On this target's binding surface, the residue that catches the eye is a glutamate: a negative charge on a helix, set mostly among serines and greasy side chains, and met in the starting binder by two positively charged side chains. The target is a haloacid dehalogenase from the archaeon Candidatus Bathyarchaeota, and the sequence modelled may be only one of its domains. The binder is a nanobody, numbered here sequentially along the chain. The structures and the verdicts on binding are all computed; nothing was measured at the bench.

Target sequence: MNNALEKIIKSATEDLRDREEARDEALGRARRARMLSKQAIQYLHTYETEKASENLEEASKLLSEIIDYADGHRELLFFNQVEDARQEFAEASILFSIN

Starting binder: QVQLQESGGGLVQPGGSLRLSCAASGRIYGILQSSWFRQAPGKEREFVATAWKSDTNTFYADSVQGRFTVSRDNAKNTVYLQMNSLKPEDTAVYYCAIIARTPSGPVPQYWGQGTQVTVSS

Predicted structure:
Amino acid sequence: MNNALEKIIKSATEDLRDREEARDEALGRARRARMLSKQAIQYLHTYETEKASENLEEASKLLSEIIDYADGHRELLFFNQVEDARQEFAEASILFSIN
Amino acid sequence: QVQLQESGGGLVQPGGSLRLSCAASGRIYGILQSSWFRQAPGKEREFVATAWKSDTNTFYADSVQGRFTVSRDNAKNTVYLQMNSLKPEDTAVYYCAIIARTPSGPVPQYWGQGTQVTVSS
Repeated sequence: MNNALEKIIKSATEDLRDREEARDEALGRARRARMLSKQAIQYLHTYETEKASENLEEASKLLSEIIDYADGHRELLFFNQVEDARQEFAEASILFSIN
Repeated sequence: QVQLQESGGGLVQPGGSLRLSCAASGRIYGILQSSWFRQAPGKEREFVATAWKSDTNTFYADSVQGRFTVSRDNAKNTVYLQMNSLKPEDTAVYYCAIIARTPSGPVPQYWGQGTQVTVSS
């Protein structure tokens, strides 16, 4: 096996590992952002606006960090779990904006 | 006391562009969320766009997706709505709303007075 093929295999292996790590970090953040957004909606229904604000600030931070991990791994932005988290956060954000 | 002043509305031809501005004054420690709403004659106020602290967490109504862009200048405490490819259906009074941290906390929401946008031949 020549040196060029060995370099290609090594590069592909490192790229796969990097994608798996970015995927795990993104999915963990997406799950938490979605849960915080759901809790914020509940807080808004009971007029606990400061608690909703705290949840949505953290959810916003988590979603922004997913975008940072997606630099070089743009496929992460299209995972169902990430889209679900963004949609839940959007619903909570719109509800927060009218309260 | 926080006050919002919208500007940038006016009369524009279909396909044209406008940039709305919303300047916040008063004692604020930062804008948590900024939103744009609009109300056409005889209709209920509808959501147009929202953004959290950064432009990366922005959301748009389906009717404006791809044509409108929210941005902000934190140094000026000013929020912008760039409206491109305007249609007669975009005719409305546009309202800016923000939630900001103040000495009294992040509640309640603050509203501007509105600025008229008219899209007509």

The glutamate is target E57. In the starting model, binder K53 in CDR2 and R101 in CDR3 both formed salt bridges with it. CDR2 supplied much of the remaining contact: W52 lay across target L56, S60, F89, S93 and F96, N57 hydrogen-bonded to S60 and S64, and F59 sat on F89 and A90. CDR1 added L32 and Q33, while CDR3 added I99 against F96 and Q109 against S97. Each mutant below was built on the current lead, and replaced it only if predicted to bind better.

With R101Y, the binder was predicted to bind the target far less tightly. In CDR3 of the lead, R101 formed a salt bridge with target E57. The model gave no trustworthy placement for Y101, so its new contacts can't be read. A likely reason for the loss is that tyrosine is neutral and can't replace arginine's positive charge opposite a glutamate.

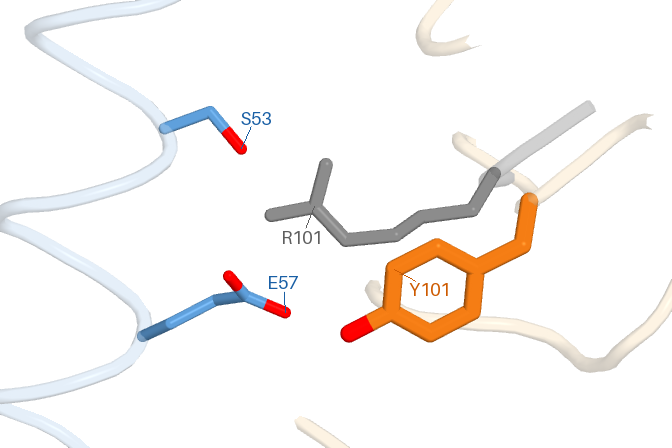
Close-up of R101Y laid onto the earlier design's pose, with the old side chain in gray, the new one in orange, and target S53 and E57 in blue. Dashes in these pictures mark polar contacts in a single prediction; only those that persist from model to model count as bonds in the text.

Introducing L32I/S54G/F59L into the binder sharply decreased its predicted affinity for the target. L32, in CDR1, had rested on target E57; S54, in CDR2, had come only marginally near S64; F59, also in CDR2, had covered F89 and A90. None of the replacements was placed reliably. Losing the aromatic ring at 59 may have hurt, since it faced another aromatic, but the three changes can't be separated.

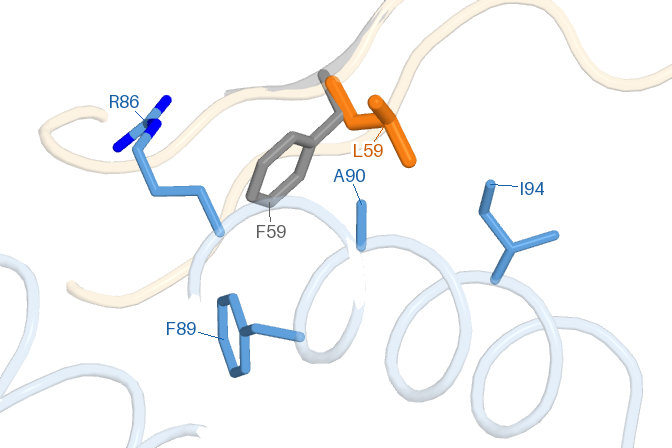
Close-up of F59L laid onto the earlier design's pose, near target R86, F89, A90 and I94.

For the T56N/F59Y variant, predicted affinity relative to the current lead fell a long way. Both positions are in CDR2. T56 had hydrogen-bonded to target S64 and touched I67, while F59 had covered F89 and A90. Tyrosine keeps the ring but adds a polar hydroxyl, which may suit that greasy patch poorly. The mutant's pose was too uncertain to show which substitution mattered.

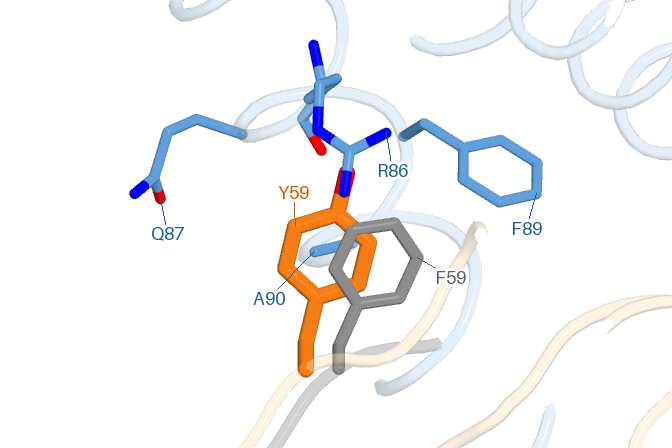
Close-up of F59Y, with target R86, Q87, F89 and A90.

Predicted affinity for the target after N57D/F59Y/I99V was much reduced. In the lead, N57 in CDR2 hydrogen-bonded to the side chains of target S60 and S64 and to the backbone of S60, and also touched F89. F59 lay on F89 and A90, and I99 in CDR3 pressed against F96. No dependable pose emerged for the mutant. Aspartate brings a negative charge where a neutral amide had been, a plausible problem, though this trio couldn't isolate it.

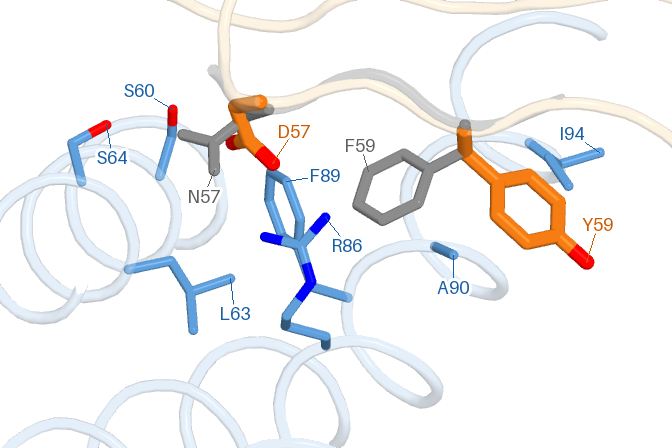
Close-up of N57D and F59Y laid onto the earlier design's pose, around target S60, L63, S64, R86, F89, A90 and I94.

With T58Y on board, the complex was predicted to be about as stable as before. T58, in CDR2, had made only marginal contact with target R86, and Y58 made no lasting contact with the target at all. The substitution probably changed little because so little depended on this side chain. With no gain predicted, the lead kept its threonine.

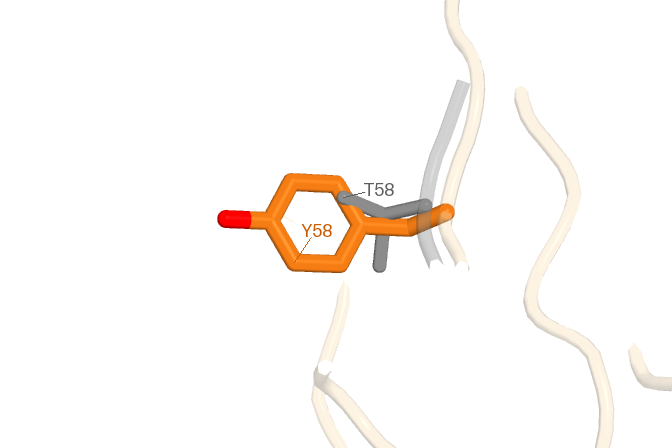
Close-up of T58Y, where no target residue is close enough to be drawn.

Here's the takeaway for L32I/S35A/I99L: predicted binding deteriorated. L32 had rested on target E57 and I99 on F96, while S35, in CDR1, had only grazed S97. All three replacements were conservative in size or polarity, and the mutant's pose wasn't reliable enough to compare contacts. The model therefore doesn't explain this loss, nor say which of the three was responsible.

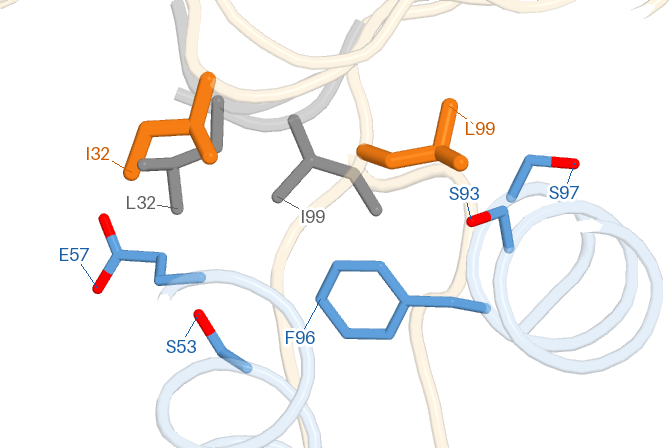
Close-up of L32I and I99L laid onto the earlier design's pose, with target S53, E57, S93, F96 and S97.

With Q33I/T56I/R101N, the binder was predicted to bind the target less tightly. Three polar contacts were at stake: the Q33 side chain's hydrogen bond to the backbone of target S93, T56's hydrogen bond to S64, and R101's salt bridge with E57. Isoleucine can't hydrogen-bond through its side chain, and asparagine carries no charge, so all three interactions were probably weakened or lost. The uncertain pose left their relative weight open.

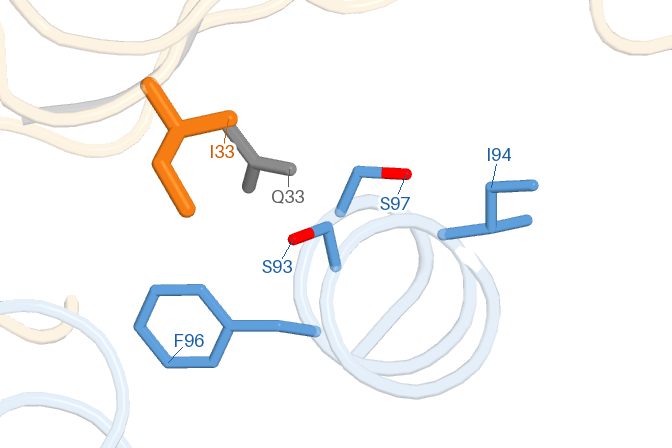
Close-up of Q33I laid onto the earlier design's pose, beside target S93, I94, F96 and S97.

Introducing S35R/N57D/V107A into the binder was predicted to lower its affinity for the target severely. S35 had hardly touched target S97, N57 had held S60 and S64 through hydrogen bonds, and V107 in CDR3 had sat against T49. The mutant had no pose worth trusting. Two of the changes introduced charge and the third trimmed a hydrophobic side chain; any of them could plausibly have done harm, and this mutant didn't tell them apart.

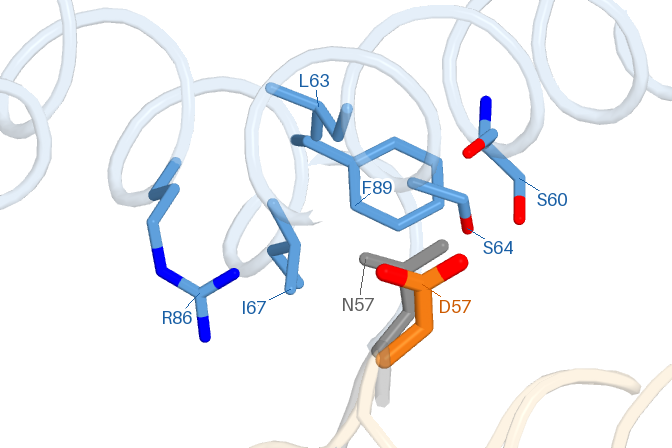
Close-up of N57D laid onto the earlier design's pose, with target S60, L63, S64, I67, R86 and F89.

For the R101K variant, predicted affinity relative to the current lead fell. R101 had bridged to target E57, and lysine has the same positive charge, so a salt bridge was still possible in principle. The model didn't place K101 with confidence, however, and the contacts give no clear reason for the drop. Charge alone evidently wasn't enough to preserve the prediction in this version of the binder.

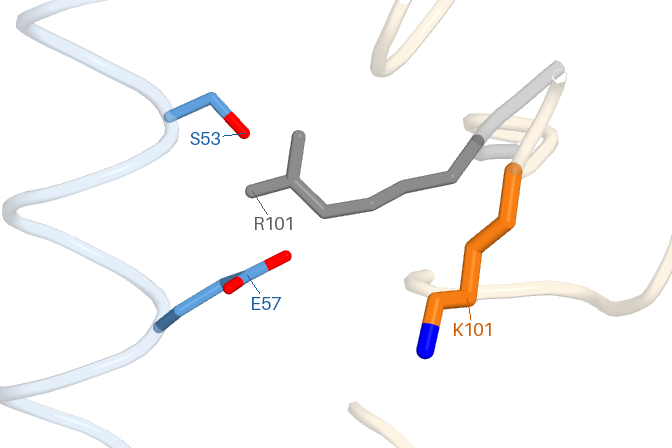
Close-up of R101K, with target S53 and E57.

Predicted affinity for the target after W52Y/T56Y/Q109L was greatly reduced. W52 had the broadest contact in CDR2, spanning target L56, E57, S60, F89, S93 and F96, with a hydrogen bond to S93. T56 had bonded to S64, and Q109 in CDR3 had reached the backbone of S97. Tyrosine is smaller than tryptophan and may cover less of that surface, but with three changes and no reliable pose, the blame stays shared.

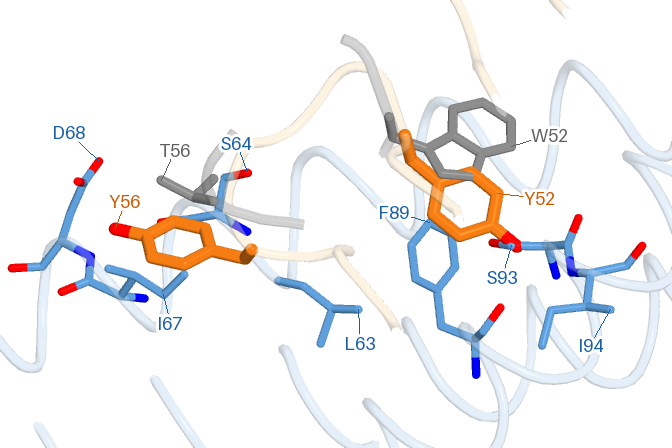
Close-up of W52Y and T56Y laid onto the earlier design's pose, near target L63, S64, I67, D68, F89, S93 and I94.

With N57R in place, the complex was predicted to be less stable. This substitution was made alone, so the loss belongs to position 57. N57 had hydrogen-bonded to target S60 and S64 and lain against F89. Arginine is much larger and positively charged, and probably fitted poorly where a compact neutral side chain had been. No confident placement of R57 was available to check that.

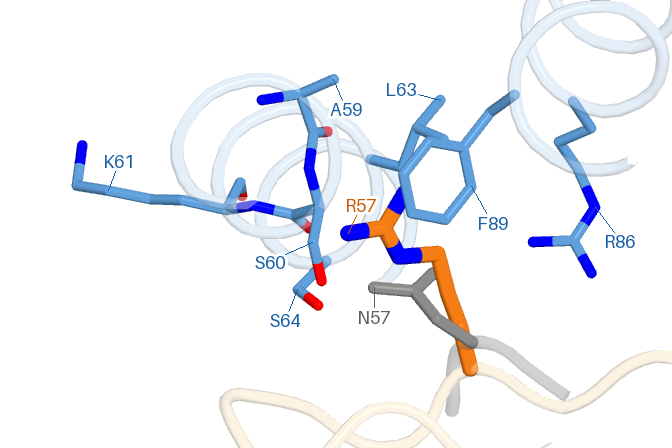
Close-up of N57R laid onto the earlier design's pose, with target A59, S60, K61, L63, S64, R86 and F89.

Here's the takeaway for N57D: predicted binding deteriorated badly. Aspartate is close to asparagine in size, so the added negative charge is the likeliest culprit beside target S60, S64 and F89, although D57 had no reliable pose. Since this substitution alone brought so large a predicted loss, it could account for much of the damage in the two earlier trios that contained it. Their other changes remain untested by that comparison.

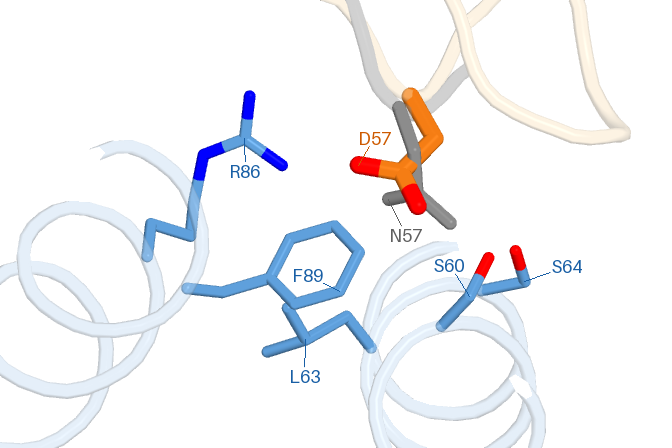
Close-up of N57D laid onto the earlier design's pose, with target S60, L63, S64, R86 and F89.

With N57L/Q109H, the binder was predicted to bind the target more tightly, and this mutant became the current lead. L57 gave up N57's hydrogen bonds to target S60 and S64 but touched S60, L63 and F89. H109 hydrogen-bonded to the backbone of F96 and touched F96, S97 and N99. Elsewhere, Q33 lost its packing on S97, K53 its salt bridge with E57, and T56 its hydrogen bond to S64. Greasy contact with L63 and F89 may have outweighed those losses, but the pair shares the credit.

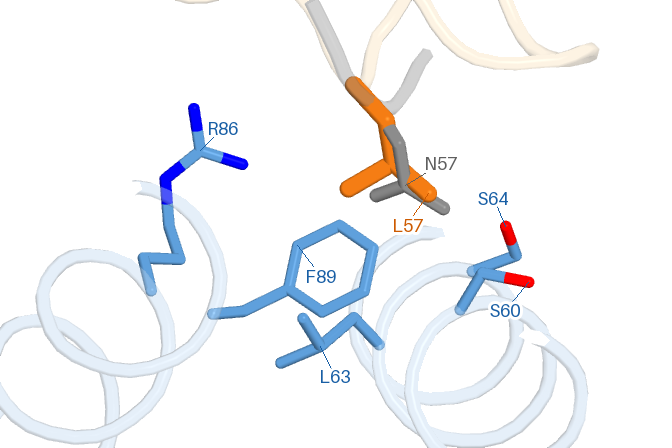
Close-up of N57L, with target S60, L63, S64, R86 and F89.

Introducing R101K into this new lead increased its predicted affinity for the target, so K101 was carried forward with L57 and H109. Lysine kept the positive charge and the salt bridge with target E57, and V107 now also touched S53. The same substitution had been predicted to weaken the starting binder, so its effect depended on the surrounding residues. Why lysine should beat arginine here isn't evident from the contacts.

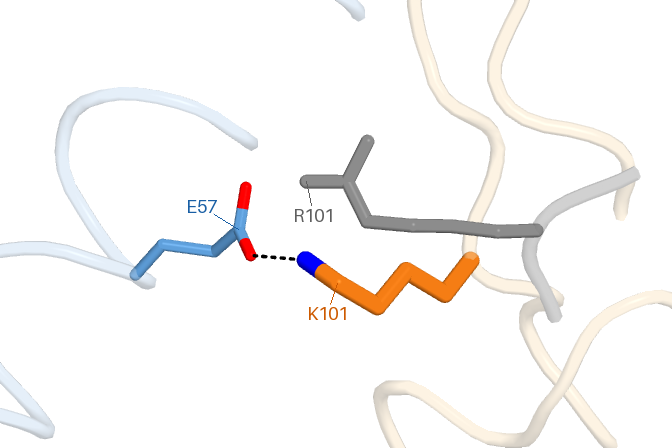
Close-up of R101K, with target E57.

For the Q33M/F59W/I99Y variant, predicted affinity relative to the current lead stayed about level. M33 exchanged a hydrogen bond to the backbone of target S93 for contact with F96 and S97. W59 kept F59's neighbors, R86, F89 and A90. Y99 stayed on F96 and added S53 and E57, with a hydrogen bond to E57, while T56 gained a backbone hydrogen bond to R86. Against that, W52 left F96 and V107 left S53. Gains and losses may simply have offset each other, and the lead stood.

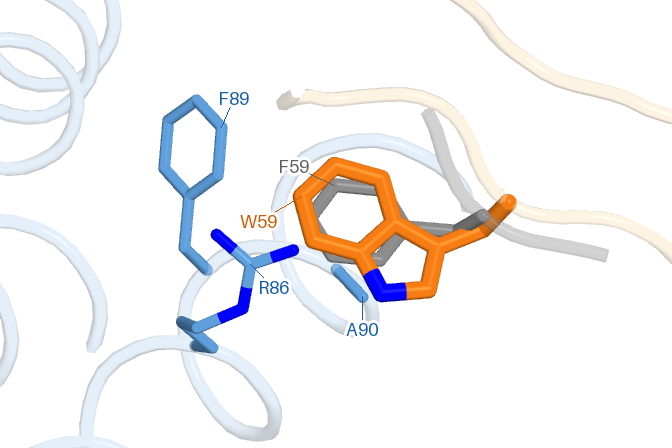
Close-up of F59W, with target R86, F89 and A90.

Predicted affinity for the target after L32M/F59M was much reduced. L32 had been touching target E57 and F96, and F59 had covered R86, F89 and A90. Methionine is hydrophobic but has no aromatic ring, which may have mattered more at 59, where the ring met F89. Neither methionine was placed convincingly, so that remains a guess about a pair.

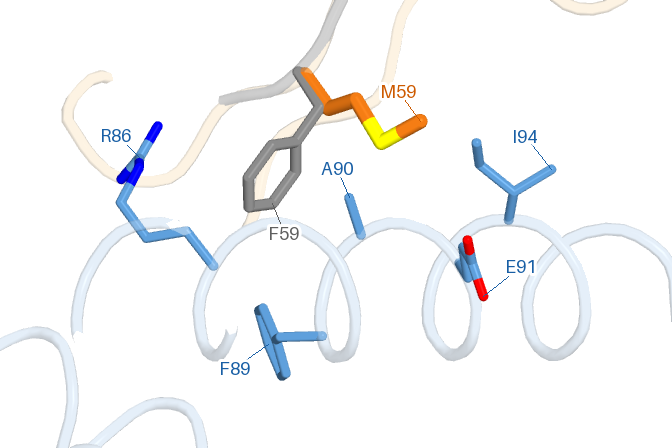
Close-up of F59M laid onto the earlier design's pose, with target R86, F89, A90, E91 and I94.

With S54N/D55P/I99V on board, the complex was predicted to be more stable, and all three substitutions passed into the lead. In CDR2, S54 had made no lasting contact, whereas N54 hydrogen-bonded to target S64. P55, like D55 before it, touched nothing on the target. V99 kept I99's contact with F96. Q33 regained S97, T56 made a backbone hydrogen bond to R86, and K101 now packed against E57 as well. Asparagine's longer polar side chain probably helped it engage S64, but the trio's contributions weren't separated.

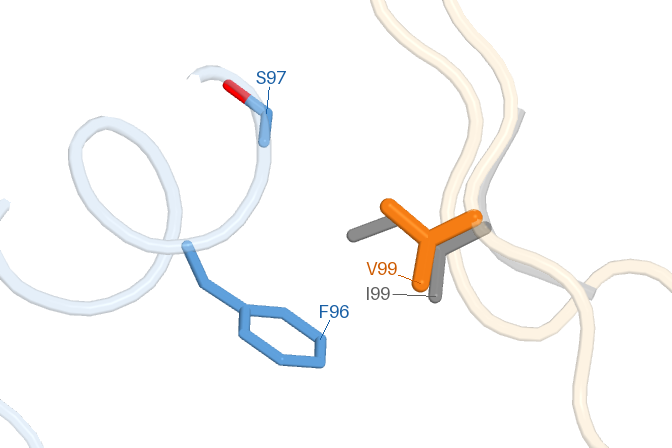
Close-up of I99V, with target F96 and S97.

Here's the takeaway for T102S: predicted binding held about steady. Neither T102 nor S102, in CDR3, made lasting contact with the target. The one listed change was next door, where K101 no longer packed against target E57. Swapping one small hydroxyl side chain for another, away from the target, would be expected to matter little, and the lead kept T102.

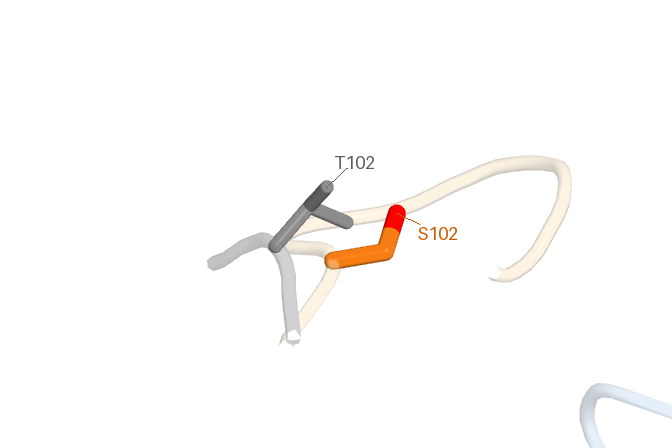
Close-up of T102S, where no target residue is close enough to be drawn.

With N54K/F59L, the binder was predicted to bind the target far less tightly. N54 had hydrogen-bonded to target S64, and F59 had covered F89 and A90. Lysine put a positive charge in place of a neutral amide, while leucine removed an aromatic ring; either could have contributed. The pose was again too uncertain to divide the loss between them.

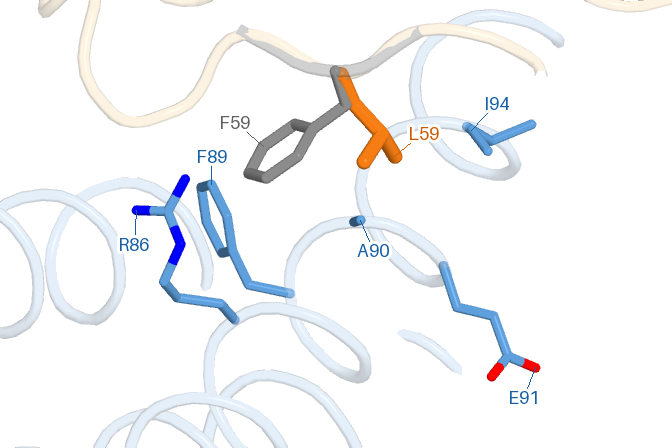
Close-up of F59L laid onto the earlier design's pose, with target R86, F89, A90, E91 and I94.

The best design overall was therefore the mutant that brought in S54N/D55P/I99V on top of N57L/Q109H and R101K. It was predicted to bind far better than the starting nanobody, with a confidently modelled interface.

Final binder: QVQLQESGGGLVQPGGSLRLSCAASGRIYGILQSSWFRQAPGKEREFVATAWKNPTLTFYADSVQGRFTVSRDNAKNTVYLQMNSLKPEDTAVYYCAIVAKTPSGPVPHYWGQGTQVTVSS

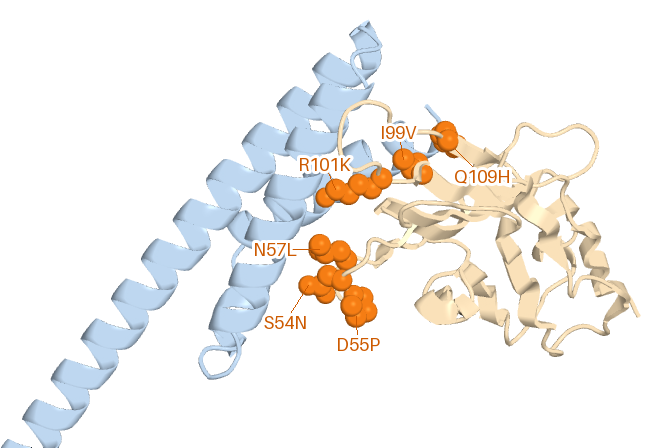
The whole final complex, with the target in pale blue, the binder in pale orange, and the side chains that differ from the start as orange spheres.

What the predictions favor is a binder that covers the greasy patches and places polar groups sparingly. At 57, they favor a neutral, hydrophobic side chain against target L63 and F89: leucine succeeded alongside Q109H, whereas aspartate and arginine, each tested alone, lost. At 101, they favor a positive charge facing E57. Tyrosine alone was much worse, and lysine helped only after L57 and H109 were present.

At 59, an aromatic residue over F89 and A90 looks safest. Every mutant with leucine, methionine or tyrosine there fell far, though always with other changes; tryptophan was tolerated within a trio. W52 is best kept for its broad contact, although its replacement was never tested alone. At 99, a hydrophobic side chain against F96 suits the site, and valine's value seems to depend on its companions.

Polar side chains earn their place where they have a partner: N54 with S64, Q33 with the backbone of S93, and H109 with the backbone of S97. Even so, methionine at 33 was tolerated in a trio, and the benefits of N54 and H109 were never isolated. Positions 58 and 102 offer little leverage through the changes tried. Above all, the predictions warn against putting a charge at 57 or giving up the positive charge at 101.